The target was a metallopeptidase family protein from Antarctobacter sp., possibly a single domain of it.

Target sequence: MTDVARFYDIAERTIAGFPDPFRAAARAVLLRIVDWPPDTILKDMQIANPLDLTGLYDGVPMTEKSFADPAPFPDTVWLFREPILNEWRDRGDIELDDLIAHVTVHEFAHHFGWSDDDIATIDRWWE

Starting minibinder: MTLREKIKKIAKVSYEAIFQYEAEKILFDKQMEYEEAILSGDFELAEELEEEIDEEYEELRKEFMAPPEDSLDKFADFVLELNER

Computed backbone of the complex, before any changes:
Amino acid sequence: MTDVARFYDIAERTIAGFPDPFRAAARAVLLRIVDWPPDTILKDMQIANPLDLTGLYDGVPMTEKSFADPAPFPDTVWLFREPILNEWRDRGDIELDDLIAHVTVHEFAHHFGWSDDDIATIDRWWE
Amino acid sequence: MTLREKIKKIAKVSYEAIFQYEAEKILFDKQMEYEEAILSGDFELAEELEEEIDEEYEELRKEFMAPPEDSLDKFADFVLELNER
């Protein structure tokens, strides 16, 4: 299995673990896993070091979403393979699959409308 | 408040947002028919459509508020288990 295939497998299993209606809402989101953040994303977010960006939610959160006024682009969760591998190597004391799952949940939490402060409150694994 | 209670409170906001979006989607065509009836002056049809929309919305909310399983408890379980991995 390729390294990218492993990332998709773990991310999809993580999404499958959400109970409904959260799972159904998550499955409407496009999942994209690539080696590096595209330059356009890095410029838009003013990120100098691509290793600082392990994932991204690019979409309209459910708390702000309207069926009558759809966004021009599909909601997308990005996972960035090389930044994630770098974080995994840097920490040295965690499993890669657990890291992938936590990054996945973090980005889908943005789809659910959770703030960074909300996510930091509930996801204590990083501590 | 416990971590579990915090997770459920945050998840409840998302749960409600998902419902509002799904209800809007399910009722969209009938809402458009209602608006068309108003614009064309067919107020008898508009009143009938409004009653149907209100009834359908209340049925959707009752179903959502009483799911077969407690989705917020399950979401909290999921997050707490993830925190332990």

All structures and binding outcomes here were computed, and none was measured.

## Mutant 1

With S14W, F28G and F75Y, the binder scored far below the starting design, which remained the reference. No reliable bound structure emerged. In the binder's first helix, Ser14 had hydrogen-bonded to target Trp114 and the backbone of Phe112, while Phe28 covered target Phe67 and Ala68. Tryptophan may have been too bulky for serine's spot, though stripping Phe28 or adding a hydroxyl at second-helix position 75 could also have hurt.

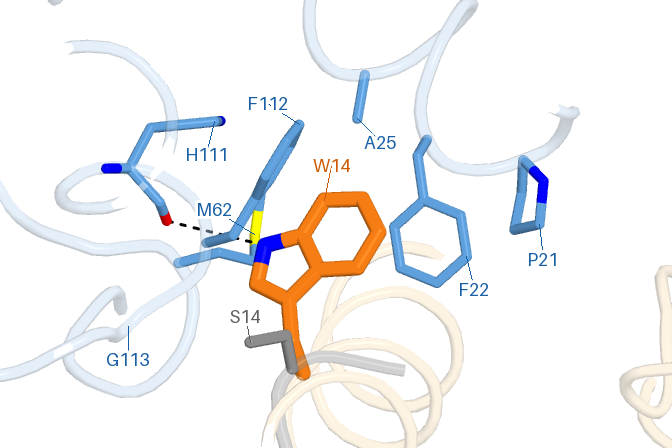
S14W near target Phe22, Met62 and Phe112, with the old side chain gray, the new one orange and target residues blue. The close-ups each come from a single predicted structure, whose polar contacts are dashed; the text follows the consensus of the predictions, so the two can differ.

## Mutant 2

Computed binding fell sharply with I7L, A17L and F75V. Binder Phe75 had reached target Phe18, Pro19, Phe22, Phe112 and Trp114, but valine kept only Pro19 and Phe22, probably leaving this hydrophobic pocket underfilled. In the first helix, Leu7 traded target Ile122 for Trp114 and Thr121, and Leu17 retained alanine's partners.

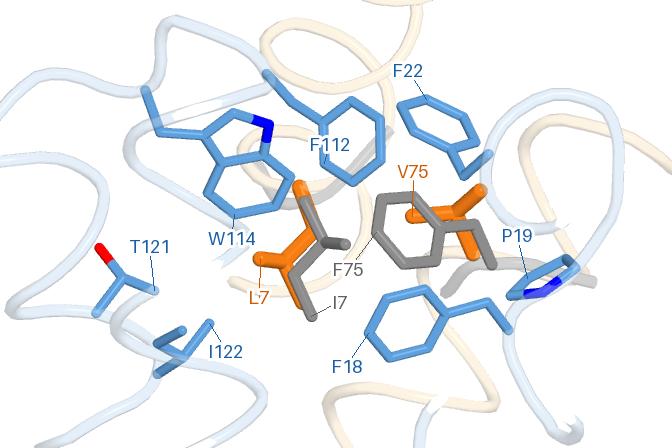
F75V and I7L with target Phe18, Phe22, Phe112, Trp114 and Ile122.

## Mutant 3

The combination of Y15M, D73N and F75M ranked higher and became the reference. Binder Met75 kept all of phenylalanine's partners, and nearby Val79 gained target Trp114. A flexible hydrophobic chain may have fitted these aromatic walls more comfortably. First-helix Met15 held target Pro21 but lost Phe22, and position 73 had no lasting contact before or after. No mutation could be credited individually.

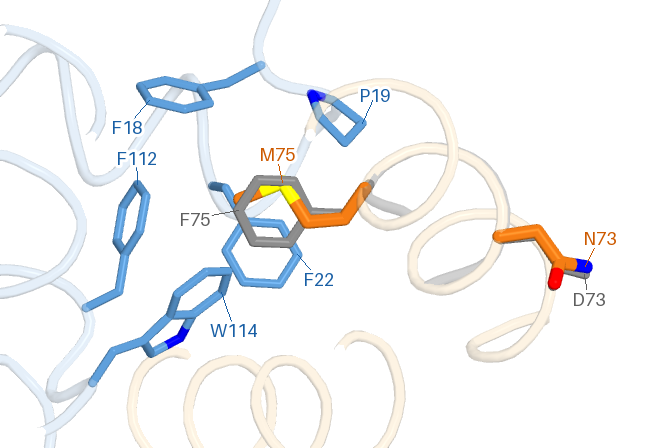
F75M and D73N with target Phe18, Pro19, Phe22, Phe112 and Trp114.

## Mutant 4

A17V, K25A and M75F ranked much lower than the new reference. The restored binder Phe75 missed target Phe18 and Phe112, and binder Ser14 stopped packing against Phe112. Val17 still met target Met62 and Thr63, and Ala25 still met Phe67. Since Phe75 had filled the pocket in the starting design, the branched Val17 may have nudged the binder out of place.

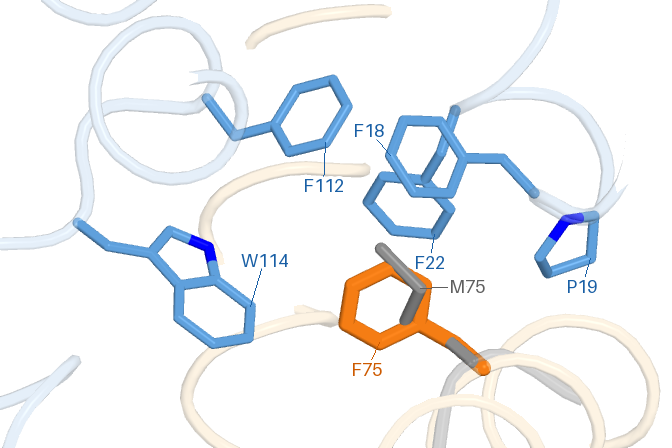
M75F among target Phe18, Phe22, Phe112 and Trp114.

## Mutant 5

I10L, K25Q and L82I left computed binding about level, and the reference was kept. Binder Leu10 retained target Trp114 and Asp118 and added Ile122, while Gln25 stayed against Phe67. Near the end of the second helix, Ile82 preserved packing on target Ala101, His102 and Val105, although the backbone hydrogen bond to His102 disappeared. Similarly sized replacements seemed tolerable at these sites.

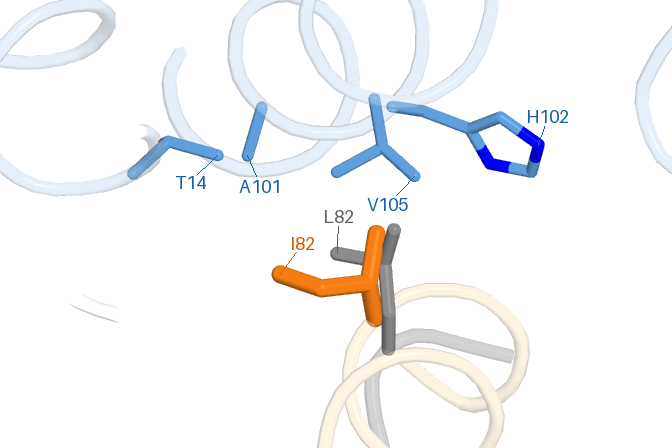
L82I beside target Ala101, His102 and Val105.

## Mutant 6

A mutant carrying I10Q, V13F and I18L, all in the first helix, scored well below the reference. Binder Ile18 had spanned target Pro21, Phe22, Ala25 and Met62, whereas leucine lost Phe22 and Ala25, suggesting that branching mattered as well as size. Gln10 gained hydrogen bonds to target Trp114 and Asp118, but put a polar group beside an aromatic ring. Phe13, like valine, only grazed target Thr63.

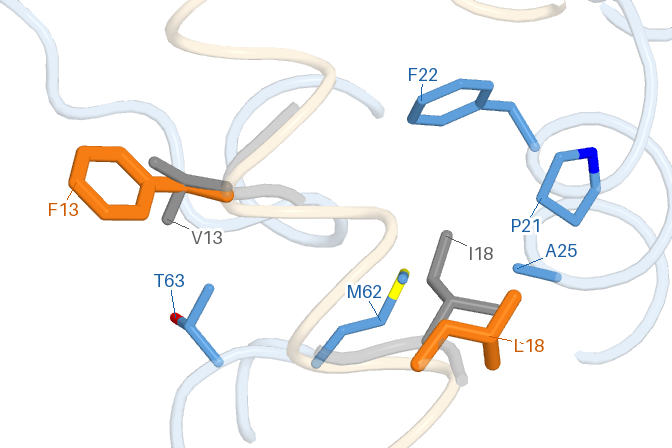
I18L and V13F with target Pro21, Phe22, Ala25, Met62 and Thr63.

## Mutant 7

Computed binding went down with E24A, F64Y and F78Q. First-helix Glu24 had hydrogen-bonded to a target loop through Ser66 and the backbone of Phe67 and Ala68, which alanine's side chain could not do. Second-helix Gln78 bonded to the target backbone at Thr14 and Phe18 but gave up Val105. Either loss could have contributed, while binder Tyr64 kept the contact with target Pro21.

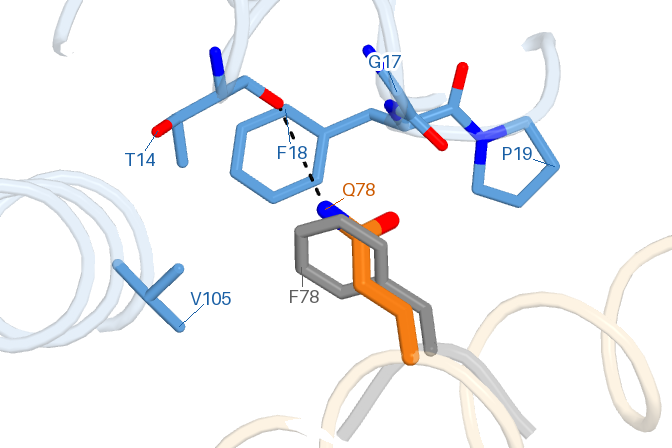
F78Q near target Thr14, Gly17, Phe18 and Val105.

## Mutant 8

Y21D, E24T and F64L together ranked lower. Binder Tyr21 had lain along target Met62, Lys65, Ser66 and Phe67, but the short, charged aspartate reached only Met62. Thr24 touched target Phe67 without glutamate's hydrogen bonds, and second-helix Leu64 lost target Pro21. All three replacements were smaller, so lost reach was a plausible cause.

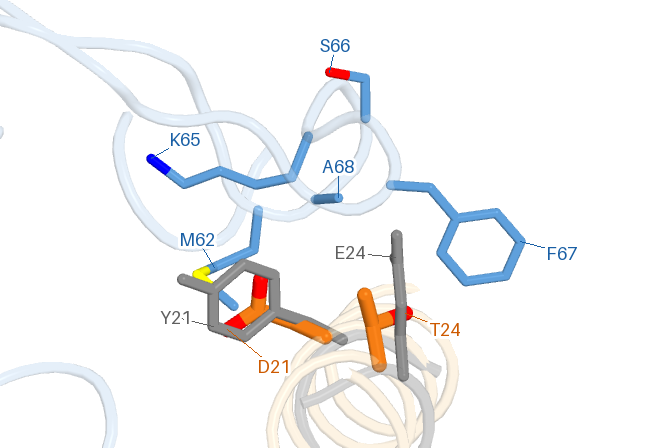
Y21D and E24T along target Met62, Lys65, Ser66, Phe67 and Ala68.

## Mutant 9

The first-helix mutations A11F, A17L and K25S sent computed binding steeply down. Binder Phe11 added target Trp114 to alanine's contact with Phe22, but binder Met75 lost Trp114 and Ser14 stopped packing on target Phe112. The new ring may have crowded its neighbors. Leu17 and Ser25 kept their partners, although every mutant that enlarged Ala17 had now done badly.

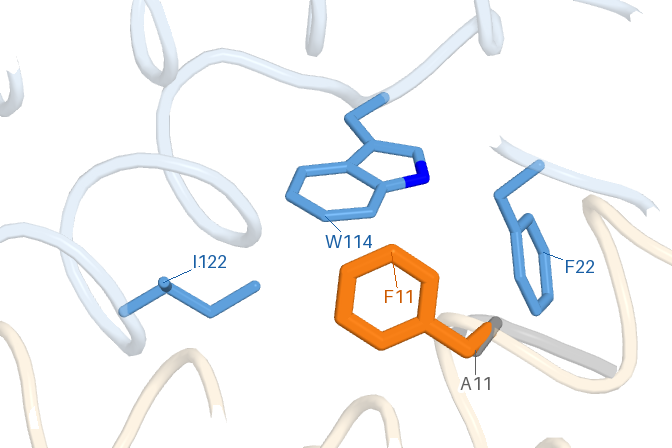
A11F near target Phe22, Trp114 and Ile122.

## Mutant 10

A11L, E24L and N83Q scored far below the reference. Again a larger binder residue 11 reached target Trp114 while Met75 lost it, consistent with crowding. Leu24 let go of the target loop around Ser66. At the end of the second helix, Gln83 merely rested on target Ile122, whereas asparagine had hydrogen-bonded to that residue's backbone and, through its own backbone, to Trp125.

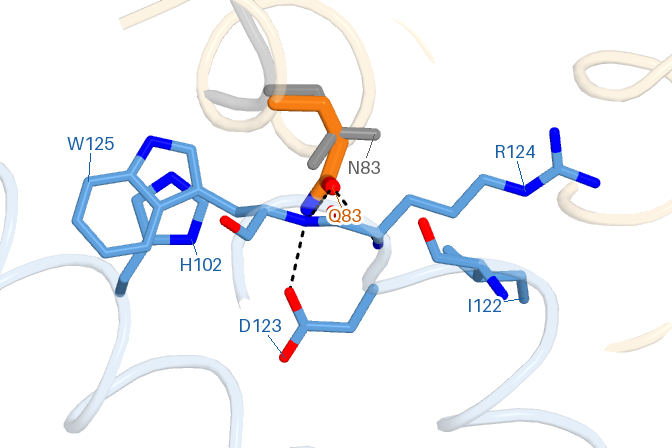
N83Q beside target Ile122, Asp123, Arg124 and Trp125.

## Mutant 11

With K6A, K74G and M75V, the design ranked lower. Binder Val75 again fell short of target Phe18 and Phe112, supporting the idea that the pocket needed a longer chain. Both lysines had supplied packing too, first-helix Lys6 on target Thr121 and second-helix Lys74 on Pro19. Their replacements hardly met the target, and glycine may also have loosened the helix.

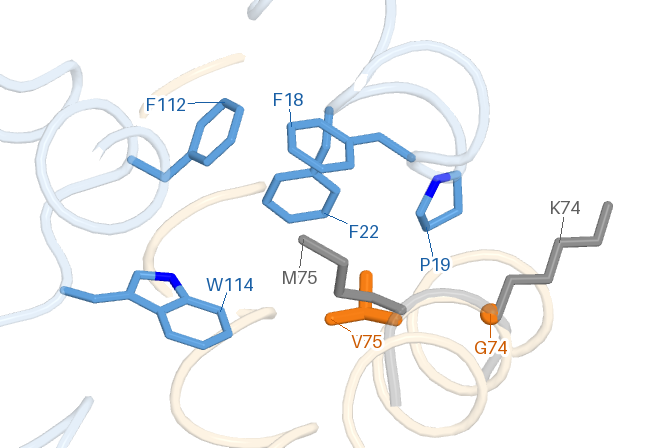
M75V and K74G with target Phe18, Pro19, Phe22 and Phe112.

## Mutant 12

I10N, K25W and F28M lowered computed binding. Binder Asn10 stayed against target Trp114 and Asp118, gaining a backbone hydrogen bond, and Lys6 formed a salt bridge with Asp118. Farther along the first helix, however, Trp25 found nothing beyond target Phe67, Met28 lost Ala68, and Glu24 lost its bonds to Ser66 and Ala68. The weakened hold on that loop may have outweighed the polar gains.

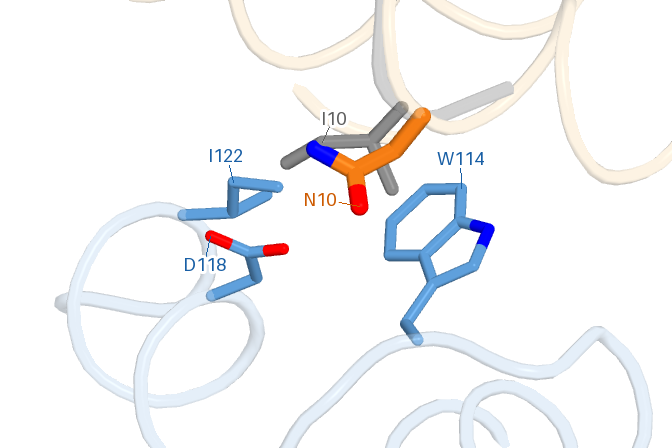
I10N next to target Trp114, Asp118 and Ile122.

## Mutant 13

The second-helix set S71N, F78K and L82N ranked far lower. Binder Lys78 lost target Val105, and Asn82 lost Ala101 while hydrogen-bonding to the backbone of His102. Two hydrophobic side chains facing the same target helix had become polar, probably making them costlier to bury. Asn71 preserved serine's bond to the backbone of target Asp20.

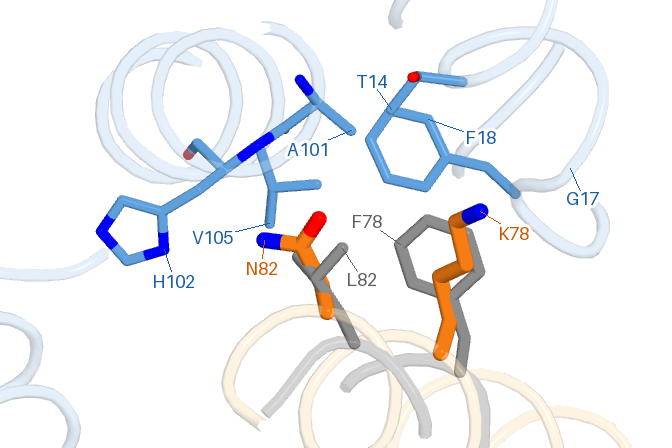
L82N and F78K facing target Gly17, Phe18, Ala101, His102 and Val105.

## Mutant 14

Y21L, L82W and R85N scored below the reference. Binder Trp82 hydrogen-bonded to target His102 and reached His106 and Asp123, but left Ala101. Leu21 lost target Met62, and nearby Glu24 again lost its bonds to Ser66 and Ala68. At the binder's tail, Asn85 gave up arginine's contact with target Asp98. Whatever the tryptophan offered, it evidently did not offset the rest.

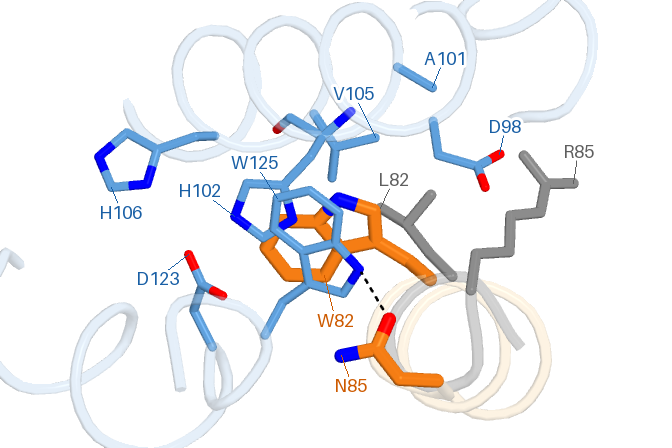
L82W and R85N near target Asp98, His102, Val105, His106 and Trp125.

## Mutant 15

Computed binding dropped a long way with K6F, S14Y and M15K, and no dependable placement of the binder was obtained. Lys6 had touched target Thr121 and Met15 had touched Pro21. Both mutants with an aromatic residue at binder position 14 had now lost a clear binding mode. This suggested little room beside target Phe112 and Trp114, though neither tested that change alone.

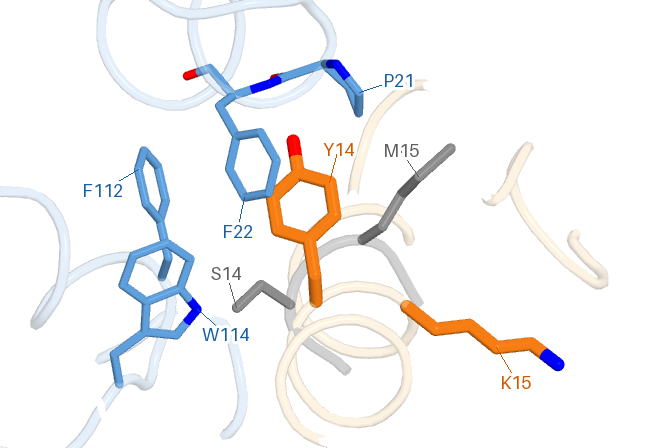
S14Y and M15K with target Pro21, Phe22, Phe112 and Trp114.

## Mutant 16

I7D, F78H and R85E ranked well below the reference. Binder Asp7 hydrogen-bonded to target Trp114, while Ser14 lost its own bond to that residue, and the new charge sat against hydrophobic target Ile122. His78 bonded to the backbone of target Gly17 but lost phenylalanine's packing, and Glu85 left target Asp98, possibly through repulsion. New hydrogen bonds again seemed a poor exchange for nonpolar contact.

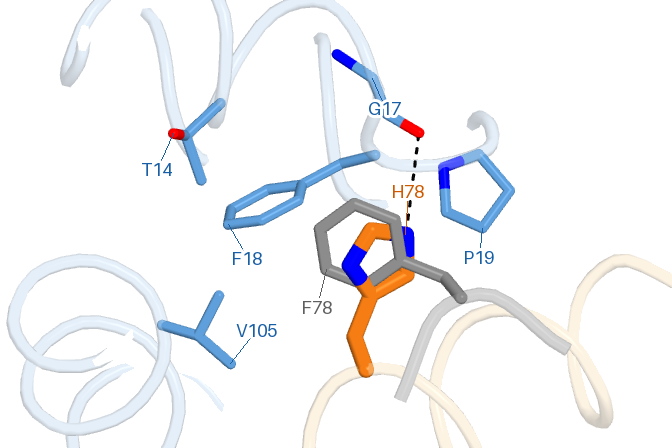
F78H near target Gly17, Phe18, Pro19 and Val105.

## Mutant 17

Combining F64D, M75L and F78W brought computed binding down markedly. Binder Leu75 missed target Phe18 and Phe112, Asp64 lost Pro21, and Val79 lost Trp114. Trp78 kept phenylalanine's partners, adding target Thr14 and a hydrogen bond to the Gly17 backbone. The losses at 64 and 75 offered the simpler explanation, although the larger ring might have shifted the second helix.

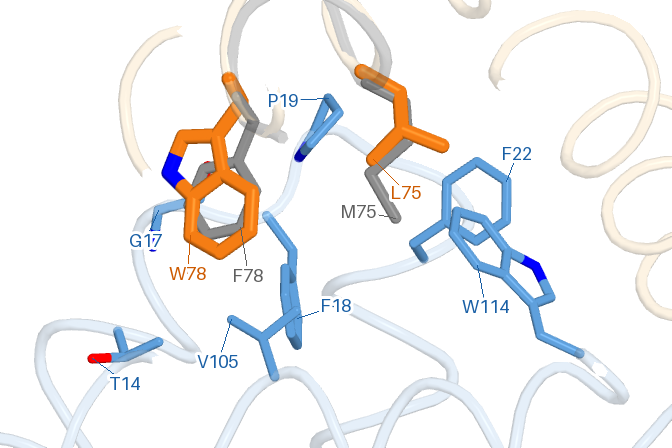
M75L and F78W with target Thr14, Gly17, Phe18, Phe22 and Trp114.

## Mutant 18

The mutant with I7V, M75F and L82G scored below the reference. This time binder Phe75 kept all of methionine's partners, so the ring could still fit. Val7 only brushed target Trp114 and Ile122, Gly82 lost Ala101, His102 and Val105, and binder Phe78 also came off Val105. Trimming the hydrophobic side chains at 7 and 82 was the likelier cause.

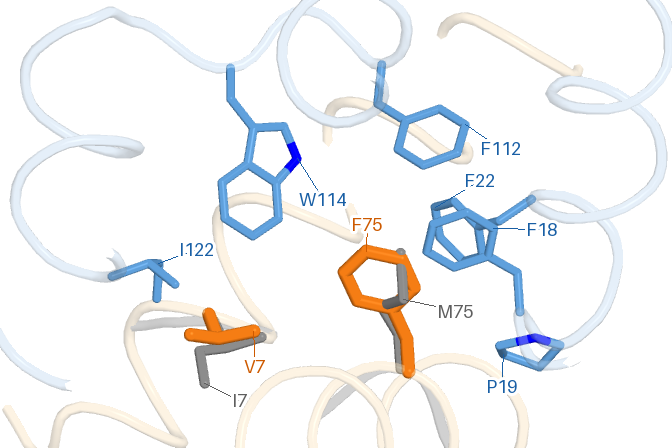
M75F and I7V with target Phe18, Phe22, Phe112, Trp114 and Ile122.

## Mutant 19

L3R, M15Y and P68V ranked higher and were carried forward. The restored binder Tyr15 covered target Phe22 as well as Pro21, plausibly helping through aromatic packing. First-helix Arg3 kept leucine's contact with target Ile122, despite lying near the like-charged Arg124. Position 68 made no persistent contact either way, but removing proline may have steadied the second helix. The three contributions could not be separated.

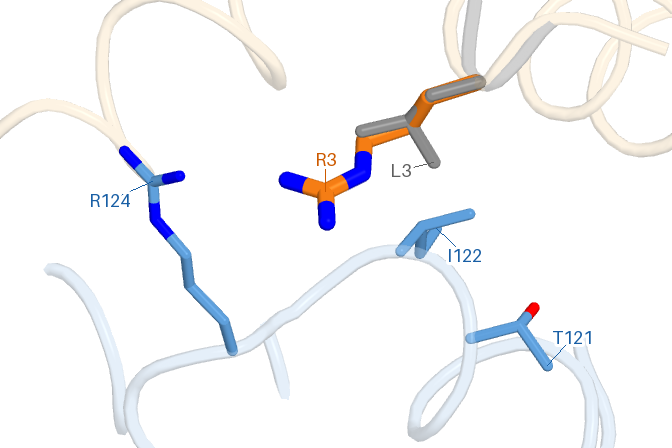
L3R beside target Thr121, Ile122 and Arg124.

## The final design

Mutant 19 was the best overall and scored far above the start, with a confidently predicted interface. Since Tyr15 had been restored, its net mutations were L3R, P68V, D73N and F75M.

Final sequence: MTRREKIKKIAKVSYEAIFQYEAEKILFDKQMEYEEAILSGDFELAEELEEEIDEEYEELRKEFMAPVEDSLNKMADFVLELNER

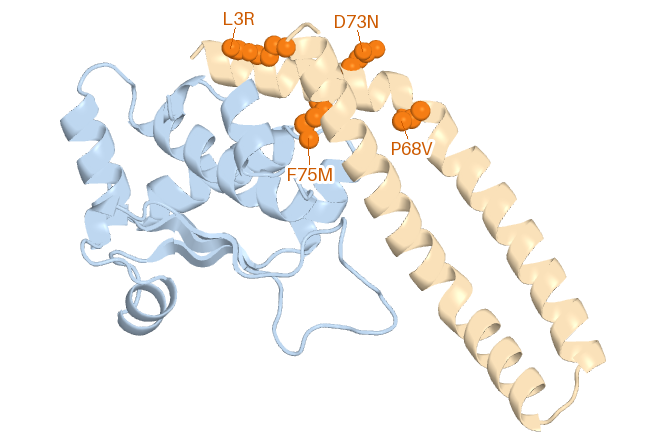
The final complex, with the target pale blue, the binder pale orange and side chains differing from the start as orange spheres.

## What the predictions favored

Because mutations always came in groups, these preferences were inferences. At the center, the predictions favored a long hydrophobic side chain at binder position 75, reaching target Phe18, Phe22 and Phe112. Methionine appeared in both improved designs, phenylalanine could fit, and valine and leucine fell short. Around it, they favored Tyr15 and Ile18 against target Pro21 and Phe22, Phe64 on Pro21, and small residues at binder positions 11, 14 and 17, with Ser14 supplying hydrogen bonds.

On one flank, the target loop from Met62 to Ala68 was best served by aromatic binder residues at 21 and 28 and the hydrogen bonds of Glu24. On the other, the predictions favored binder Ile7 against target Ile122, isoleucine or leucine at 10 and 82, Phe78 against target Phe18 and Val105, and Asn83 bonding to the Ile122 backbone.

The changes to avoid were enlarging the small central residues, shortening the side chains that held the loop, and making the hydrophobic anchors polar or much smaller. Added hydrogen bonds did not rescue predicted binding in any mutant that gave up that packing.